A binder for this site on a DUF2255 family protein from a Chloroflexota bacterium faced a mixed chemical problem. Aromatic and aliphatic side chains, which favor being shielded from water, lay close to arginines and glutamates, which need water or a polar partner. The starting design, a 71-residue minibinder, met this surface mainly with its first and fourth helices.

Target sequence: MARETTLQRLRSSREVNITVKGRRSGRDISLPVWFVLDEGRSSLWLLPIRGSRSPWFRNLEADPQVRLEVGGESLSARASVQRDPAVVQDIVERFKARYTAREFERYYSGVDVAIEVPLSHGG

Starting binder sequence: SYIEEVIDKLIKFLREKNFKSARKYIKKVLKSGISDEKKKYLKKILKLLEEEEIDEETIDQAIGIIQLLEQ

The predicted pose of the binder on its target:
Amino acid sequence: MARETTLQRLRSSREVNITVKGRRSGRDISLPVWFVLDEGRSSLWLLPIRGSRSPWFRNLEADPQVRLEVGGESLSARASVQRDPAVVQDIVERFKARYTAREFERYYSGVDVAIEVPLSHGG
Amino acid sequence: SYIEEVIDKLIKFLREKNFKSARKYIKKVLKSGISDEKKKYLKKILKLLEEEEIDEETIDQAIGIIQLLEQ
Repeated sequence: MARETTLQRLRSSREVNITVKGRRSGRDISLPVWFVLDEGRSSLWLLPIRGSRSPWFRNLEADPQVRLEVGGESLSARASVQRDPAVVQDIVERFKARYTAREFERYYSGVDVAIEVPLSHGG
Repeated sequence: SYIEEVIDKLIKFLREKNFKSARKYIKKVLKSGISDEKKKYLKKILKLLEEEEIDEETIDQAIGIIQLLEQ
């Protein structure tokens, strides 16, 4: 029930709120981010706006548990980091398709990692 | 459009770490005819930029909220 409602909310939203643990403070750090759904993999993809230099990515790298929130729905998962340039470029192209190349280029630079967040626990 | 101009200026101020100009500009935009929803996001950004310490995580959070102004 919550899982399908969560998918419905993700399909209709441009942003998802993520929460990661601050690696130095241990406190929750929350911010809205763009994402692309990968329904074939039952996951979503995130790109840090400054690649591996982005603060939230560094926090996620230290503790890959991430909470996603959208439209009152919440999901926690263990994220995985993809560094293969071919994978990263594919996800960048998906972001440009969803958010346009113009808007993407306004925010993103030095994108060298993509983050996959599974939307199903064990499927 | 006006909101695109706002977005571009805020990103520039934040990347330059010119937080004083960013705060002043947000206060100006809050007096405009933009939607209440967009004003809500601008108020959140302003609150982040009024903290005593503005580190890279705070800038990242502010830019994330700026993305909500798109559309």

All structures were computed, and each effect came from comparing modelled interfaces, with nothing measured. Every trial mutated the best binder so far, called the template, and was judged against it.

Trial 1 combined Gln67→Asn and Glu70→Lys. Gln67, in helix 4, had rested on target Trp34 and Tyr107. Glu70, in the loop beyond, had formed a salt bridge with target Arg106, hydrogen-bonded to Tyr107 and lain against the like-charged Glu103. For this variant, predicted affinity fell sharply. The model could not place the binder reliably, so new contacts were unknown and neither mutation could be singled out.

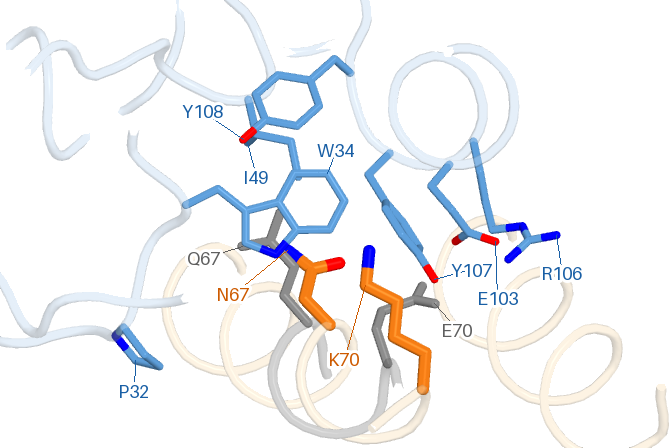
Gln67→Asn and Glu70→Lys near target Trp34, Glu103, Arg106 and Tyr107, with old side chains gray, new ones orange and target residues blue. Throughout, dashed lines are the polar contacts of just the one model drawn; the text goes by what most predictions agree on, which may be fewer bonds.

Trial 2 introduced Ile63→Trp and Ile66→Phe in helix 4. Both isoleucines had touched target Tyr107, and Ile63 also reached Ile49. Modelled binding was weaker than the template's. The rings kept the same partners, so the contacts did not explain the loss, though the added bulk may have fitted poorly.

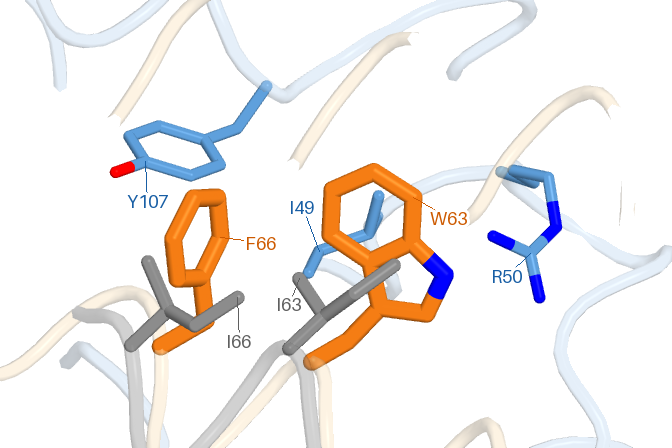
Ile63→Trp and Ile66→Phe beside target Ile49, Arg50 and Tyr107.

Trial 3 made Glu56→Arg in helix 4, where the glutamate had formed a salt bridge with target Arg50. The substitution greatly reduced predicted affinity. The new arginine lay against target Arg50 and Pro55, while binder Asp60 and Gln61 lost their packing on target Pro55 and Ile29. Repulsion between the arginines probably unsettled this end of the helix.

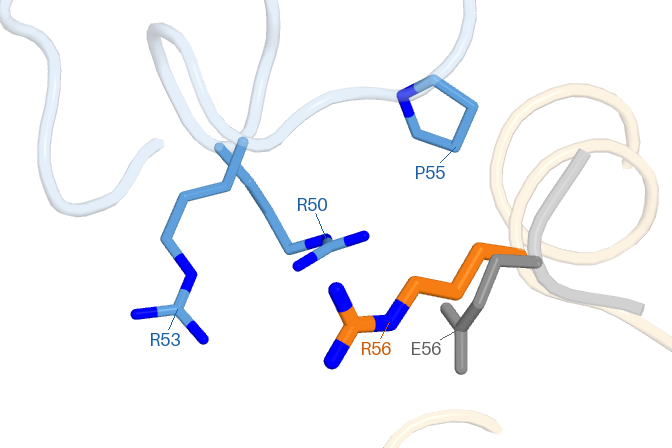
Glu56→Arg with target Arg50, Arg53 and Pro55.

Trial 4 tested Ile11→Ala in helix 1, where isoleucine had leaned on target Arg106 and Tyr107. Computed affinity dropped relative to the template. Alanine only grazed Tyr107, and binder Arg15 lost its hydrogen bond to that tyrosine's backbone. A methyl group was apparently too small to cover this patch.

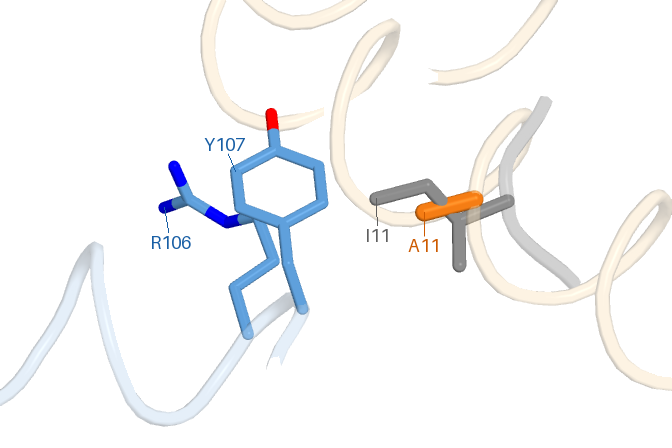
Ile11→Ala next to target Arg106 and Tyr107.

Trial 5 brought Asp8→Pro to helix 1, replacing a salt-bridge partner of target Arg106. This variant was predicted to bind more weakly than the template. Proline made no lasting target contact, and the bridge from binder Glu4 to target Arg102 also disappeared. Lacking a backbone NH, proline may have distorted the helix as well as removing a charge.

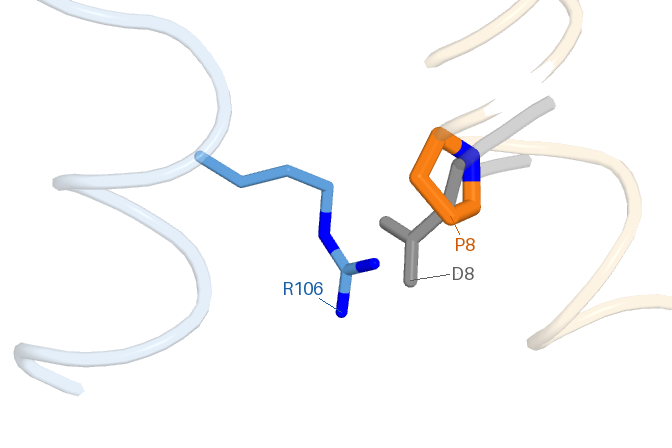
Asp8→Pro and target Arg106.

Trial 6 paired Glu56→Ser with Glu70→Leu. The glutamates had bridged to target Arg50 and Arg106, respectively, and Glu70 had also bonded to Tyr107. Together the substitutions cut predicted affinity steeply. Ser56 scarcely reached target Arg50 and Pro55, and Leu70 packed only on Glu103. Losing polar contacts at both ends of the helix may have been too much, although this trial could not divide the cost.

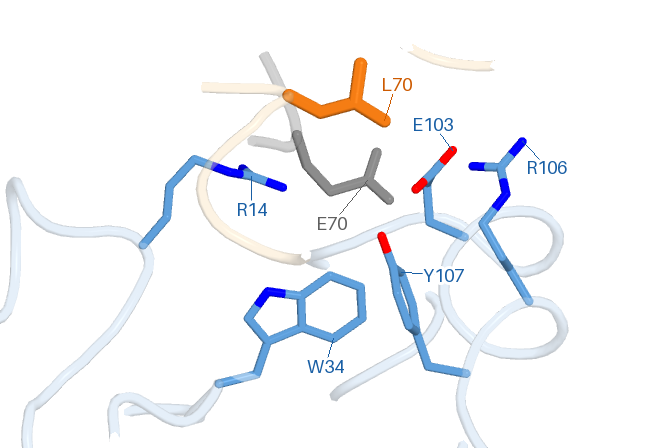
Glu70→Leu among target Trp34, Glu103, Arg106 and Tyr107.

Trial 7 changed the binder's C-terminal residue, Gln71→Leu. The glutamine had only brushed target Arg14. Predicted affinity declined. Leucine made the same marginal contact, leaving no clear explanation, though an exposed chain end may simply have suited a polar residue better.

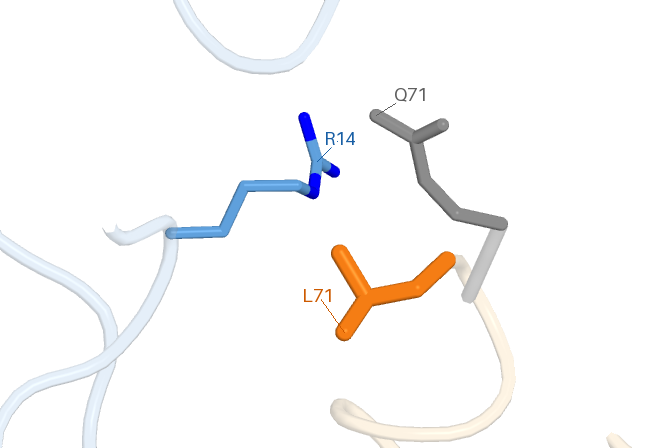
Gln71→Leu near target Arg14.

Trial 8 joined Gln61→Asn to the same Gln71→Leu near target Arg14. Gln61, in helix 4, had packed on target Ile29 and hydrogen-bonded to the Ser30 backbone, both in a strand. Computed binding was far weaker than the template's. Asn61 gave up both contacts and touched target Leu31 instead, while Leu71 settled against Arg14. Since Gln71→Leu alone had cost less, the shorter amide's failure to reach the strand backbone probably added to the loss.

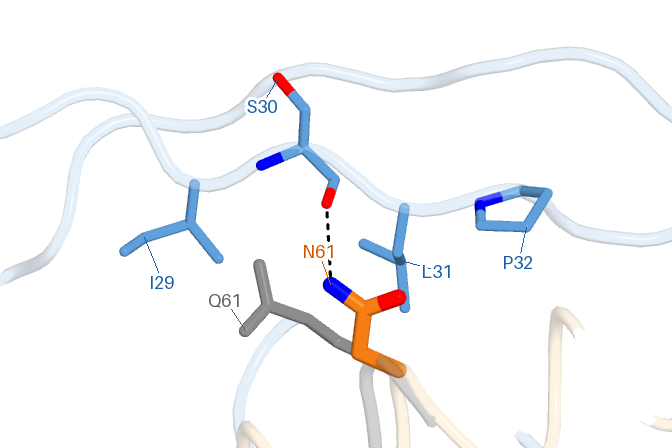
Gln61→Asn along target Ile29, Ser30, Leu31 and Pro32.

Trial 9 combined Gly64→His and Gln67→Met in helix 4. Gly64 had hardly touched target Pro32, and Gln67 had lain on Trp34 and Tyr107. The substitutions enhanced predicted affinity, and this variant became the template. His64 packed on target Leu31, Pro32, Val33 and Ile49 and hydrogen-bonded to the Pro32 backbone. Met67 kept glutamine's partners and added target Ile49 and Tyr108, while binder Ile63 and Ile66 eased away from Tyr107. Histidine seemed to fill vacant space and flexible, nonpolar methionine to suit the aromatic cluster, but their separate contributions were not tested.

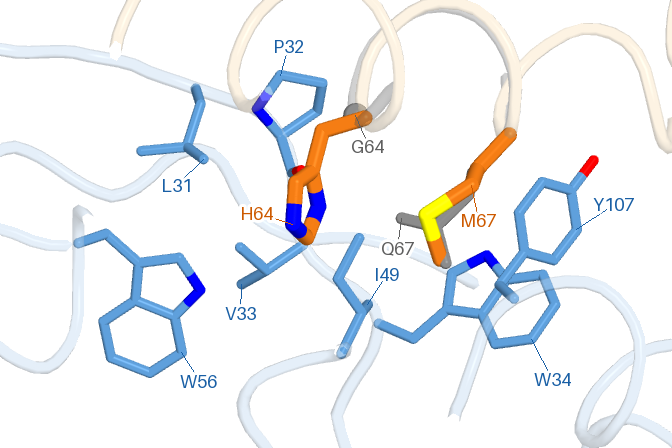
Gly64→His and Gln67→Met against target Leu31, Pro32, Val33, Trp34, Ile49 and Tyr107.

Trial 10 made Glu57→Gln in helix 4 of the new template, where the glutamate had touched target Pro55 and hydrogen-bonded to Asn59. Predicted affinity stayed level, and the mutation was not kept. Glutamine preserved the hydrogen bond and shifted its packing to target Ile29, suggesting that the negative charge was dispensable.

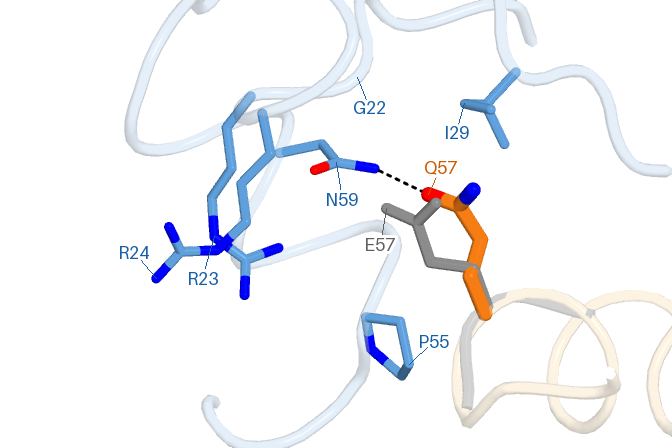
Glu57→Gln with target Ile29, Pro55 and Asn59.

Trial 11 tested Ile66→Val at a position that by then only skimmed target Tyr107. Modelled binding was on par with that of the template, which was retained. Valine skimmed the same ring, so the removed carbon had probably contributed little.

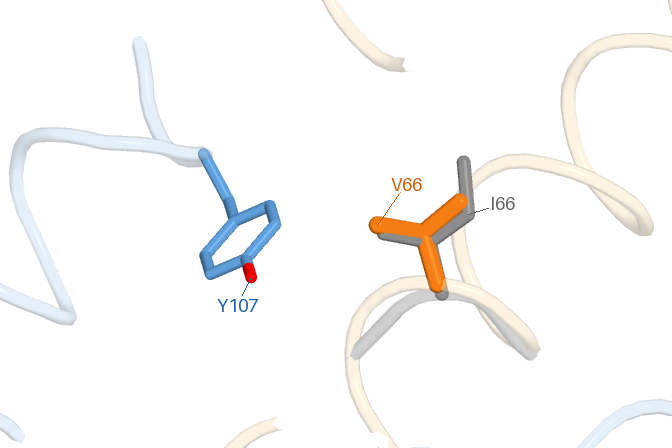
Ile66→Val beside target Tyr107.

Trial 12 introduced Asp60→Gln in helix 4, where aspartate had rested on target Pro55. The substitution reduced predicted affinity. Glutamine packed on target Leu31, Pro55 and Trp56 and bonded to the Trp56 backbone, but binder Ile65 lost touch with target Pro32. That shift, or the removal of an acid near target Arg50, may have outweighed the new contacts.

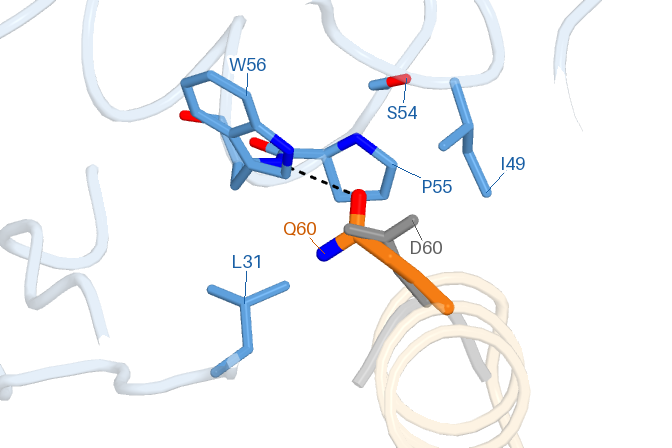
Asp60→Gln near target Leu31, Pro55 and Trp56.

Trial 13 paired Glu56→Asp with Leu68→Phe in helix 4. Glu56 had bridged to target Arg50, and Leu68 had packed on target Glu15 and Pro32. Computed affinity fell a long way. Asp56 lost the bridge and only grazed target Pro55, while Phe68 kept leucine's partners. Either the shorter acid or the bulkier ring could have been responsible.

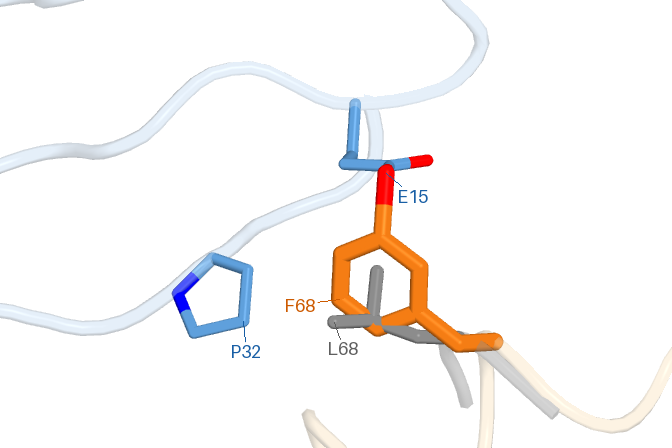
Leu68→Phe against target Glu15 and Pro32.

Trial 14 combined Asp8→Ser and Glu70→Asp, altering two salt-bridge partners of target Arg106. Predicted binding matched the template's, and neither mutation was carried forward. Ser8 made no stable contact, but Asp70 reproduced the glutamate's interactions, and binder Glu4 gained a bridge to Arg106 that may have compensated. The bridge from binder Glu56 to target Arg50 also lapsed. This tolerance of serine suggested that proline's earlier cost had involved the helix backbone.

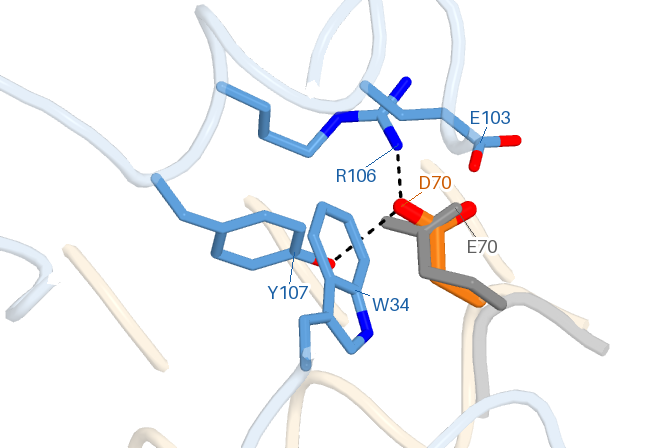
Glu70→Asp with target Glu103, Arg106 and Tyr107.

Trial 15 reversed charges with Glu57→Lys and Glu70→Lys. Glu57 had engaged target Pro55 and Asn59, and Glu70 had engaged Glu103, Arg106 and Tyr107. The substitutions lowered predicted affinity. Lys57 lost the hydrogen bond to Asn59, while Lys70 bridged to Glu103 but sat near the like-charged Arg106. Binder Gln61, His64 and Ile65 also lost contacts with the target strand. Added positive charge probably suited this arginine-rich surface poorly, though neither lysine was tested alone.

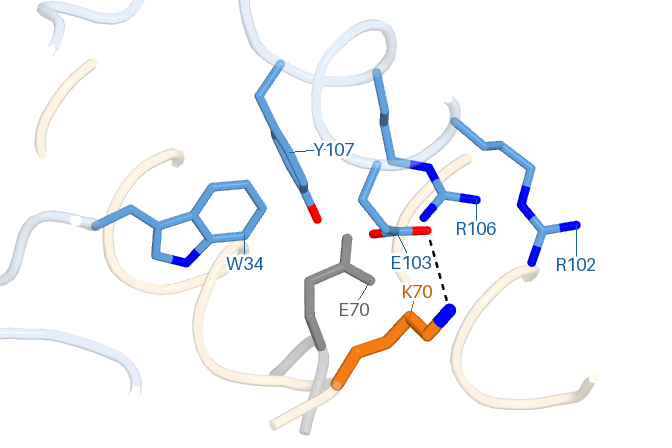
Glu70→Lys among target Arg102, Glu103, Arg106 and Tyr107.

Trial 16 tested Glu70→Leu alone, replacing the acid that had bonded to target Arg106 and Tyr107 beside Glu103. Modelled affinity held steady, and the template stood. Leucine made only glancing contacts, binder Glu4 again picked up Arg106, and binder Glu56 lost its bridge to target Arg50. Glu70's bonds thus seemed replaceable, perhaps because repulsion from Glu103 had offset them. This pointed toward Glu56→Ser, or the combination, in trial 6, although the template had since changed.

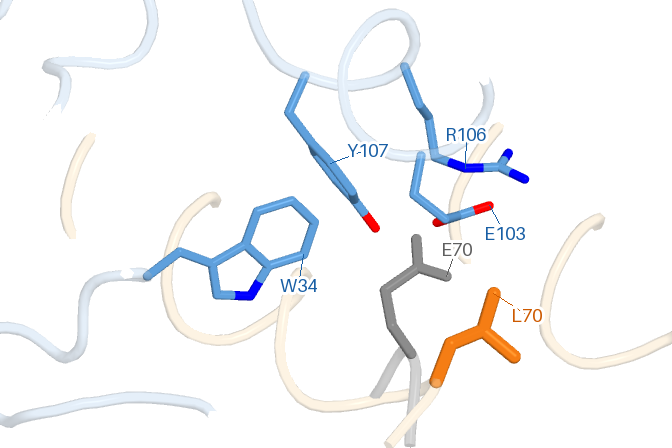
Glu70→Leu near target Glu103, Arg106 and Tyr107.

Trial 17 made Ile11→Leu in helix 1, where isoleucine had packed on target Arg106 and Tyr107. Predicted binding was stronger than the template's, and the variant took its place. Leucine kept both partners, and binder Arg15 gained a hydrogen bond to the target's Arg106 backbone. Leucine has isoleucine's size but branches farther from the backbone, which may have improved the fit where alanine had been too small.

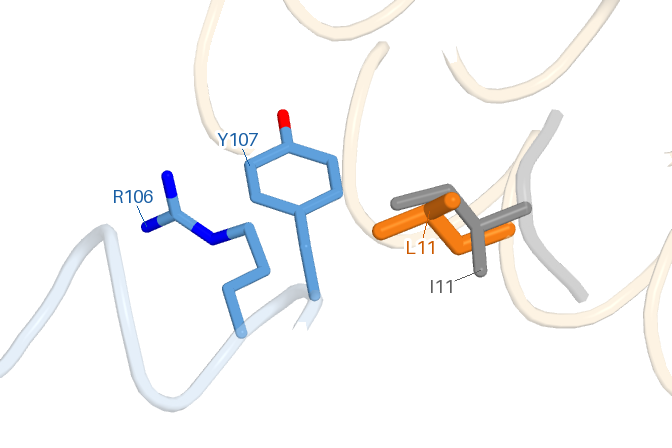
Ile11→Leu against target Arg106 and Tyr107.

Trial 18 combined Glu56→Asp and Asp60→Glu. Both original acids had touched target Pro55, and Glu56 had bridged to Arg50. The exchange was neutral for predicted affinity and was not adopted. Asp56 lost the bridge, while Glu60 packed on target Pro55 and Trp56 and bonded to the Trp56 backbone, as glutamine had, but with the charge retained. The longer acid may have compensated for the shorter one, or Leu68→Phe may have caused much of the loss in trial 13.

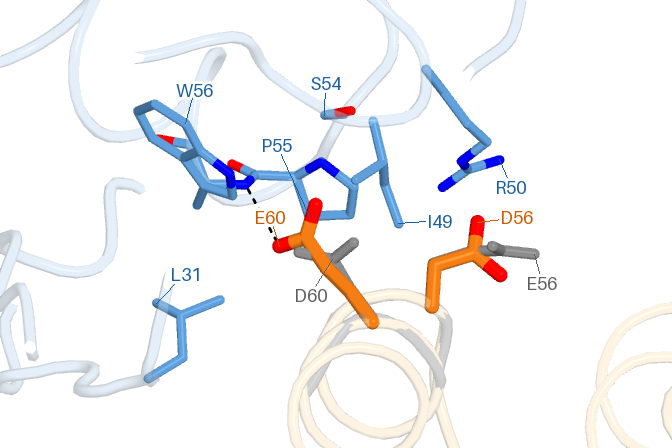
Glu56→Asp and Asp60→Glu with target Arg50, Pro55 and Trp56.

The best design overall came from trial 17. It carried Ile11→Leu, Gly64→His and Gln67→Met, had a confidently modelled interface, and was predicted to bind more strongly than the starting design.

Final binder sequence: SYIEEVIDKLLKFLREKNFKSARKYIKKVLKSGISDEKKKYLKKILKLLEEEEIDEETIDQAIHIIMLLEQ

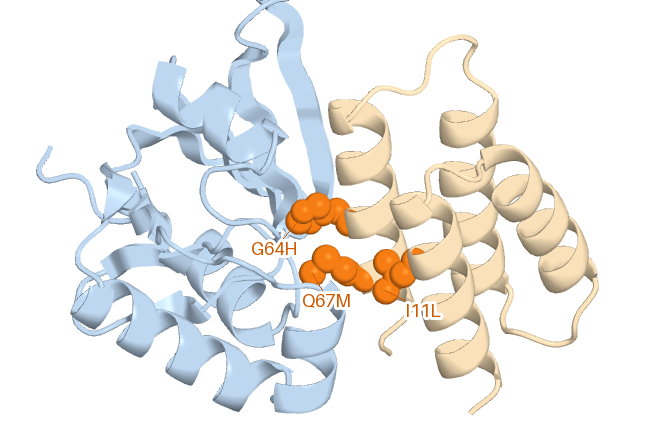
The whole final complex, with the target pale blue, the binder pale orange and side chains that differ from the start as orange spheres.

The predictions favored a well-filled, largely nonpolar center. On the binder, that meant His64 on the target strand around Pro32 together with Met67 among target Trp34, Ile49, Tyr107 and Tyr108. Position 11 needed a substantial aliphatic side chain over target Arg106 and Tyr107, with leucine the best of those tried. Gln61 appeared useful for its reach to the target's Ser30 backbone.

Around that center, the predictions favored acidic or neutral polar residues. Binder positions 56 and 60 did best when both were acidic, although no single salt bridge appeared indispensable. Position 57 accepted glutamine, 66 valine, and 70 aspartate or leucine. The changes to avoid were arginine at 56, alanine at 11, proline at 8, glutamine at 60 and leucine at 71. Lysine at 57 or 70, larger aromatics at 63, 66 or 68, serine at 56 and asparagine at 67 also appeared in disfavored designs, but only in pairs, so the case against each remained less certain.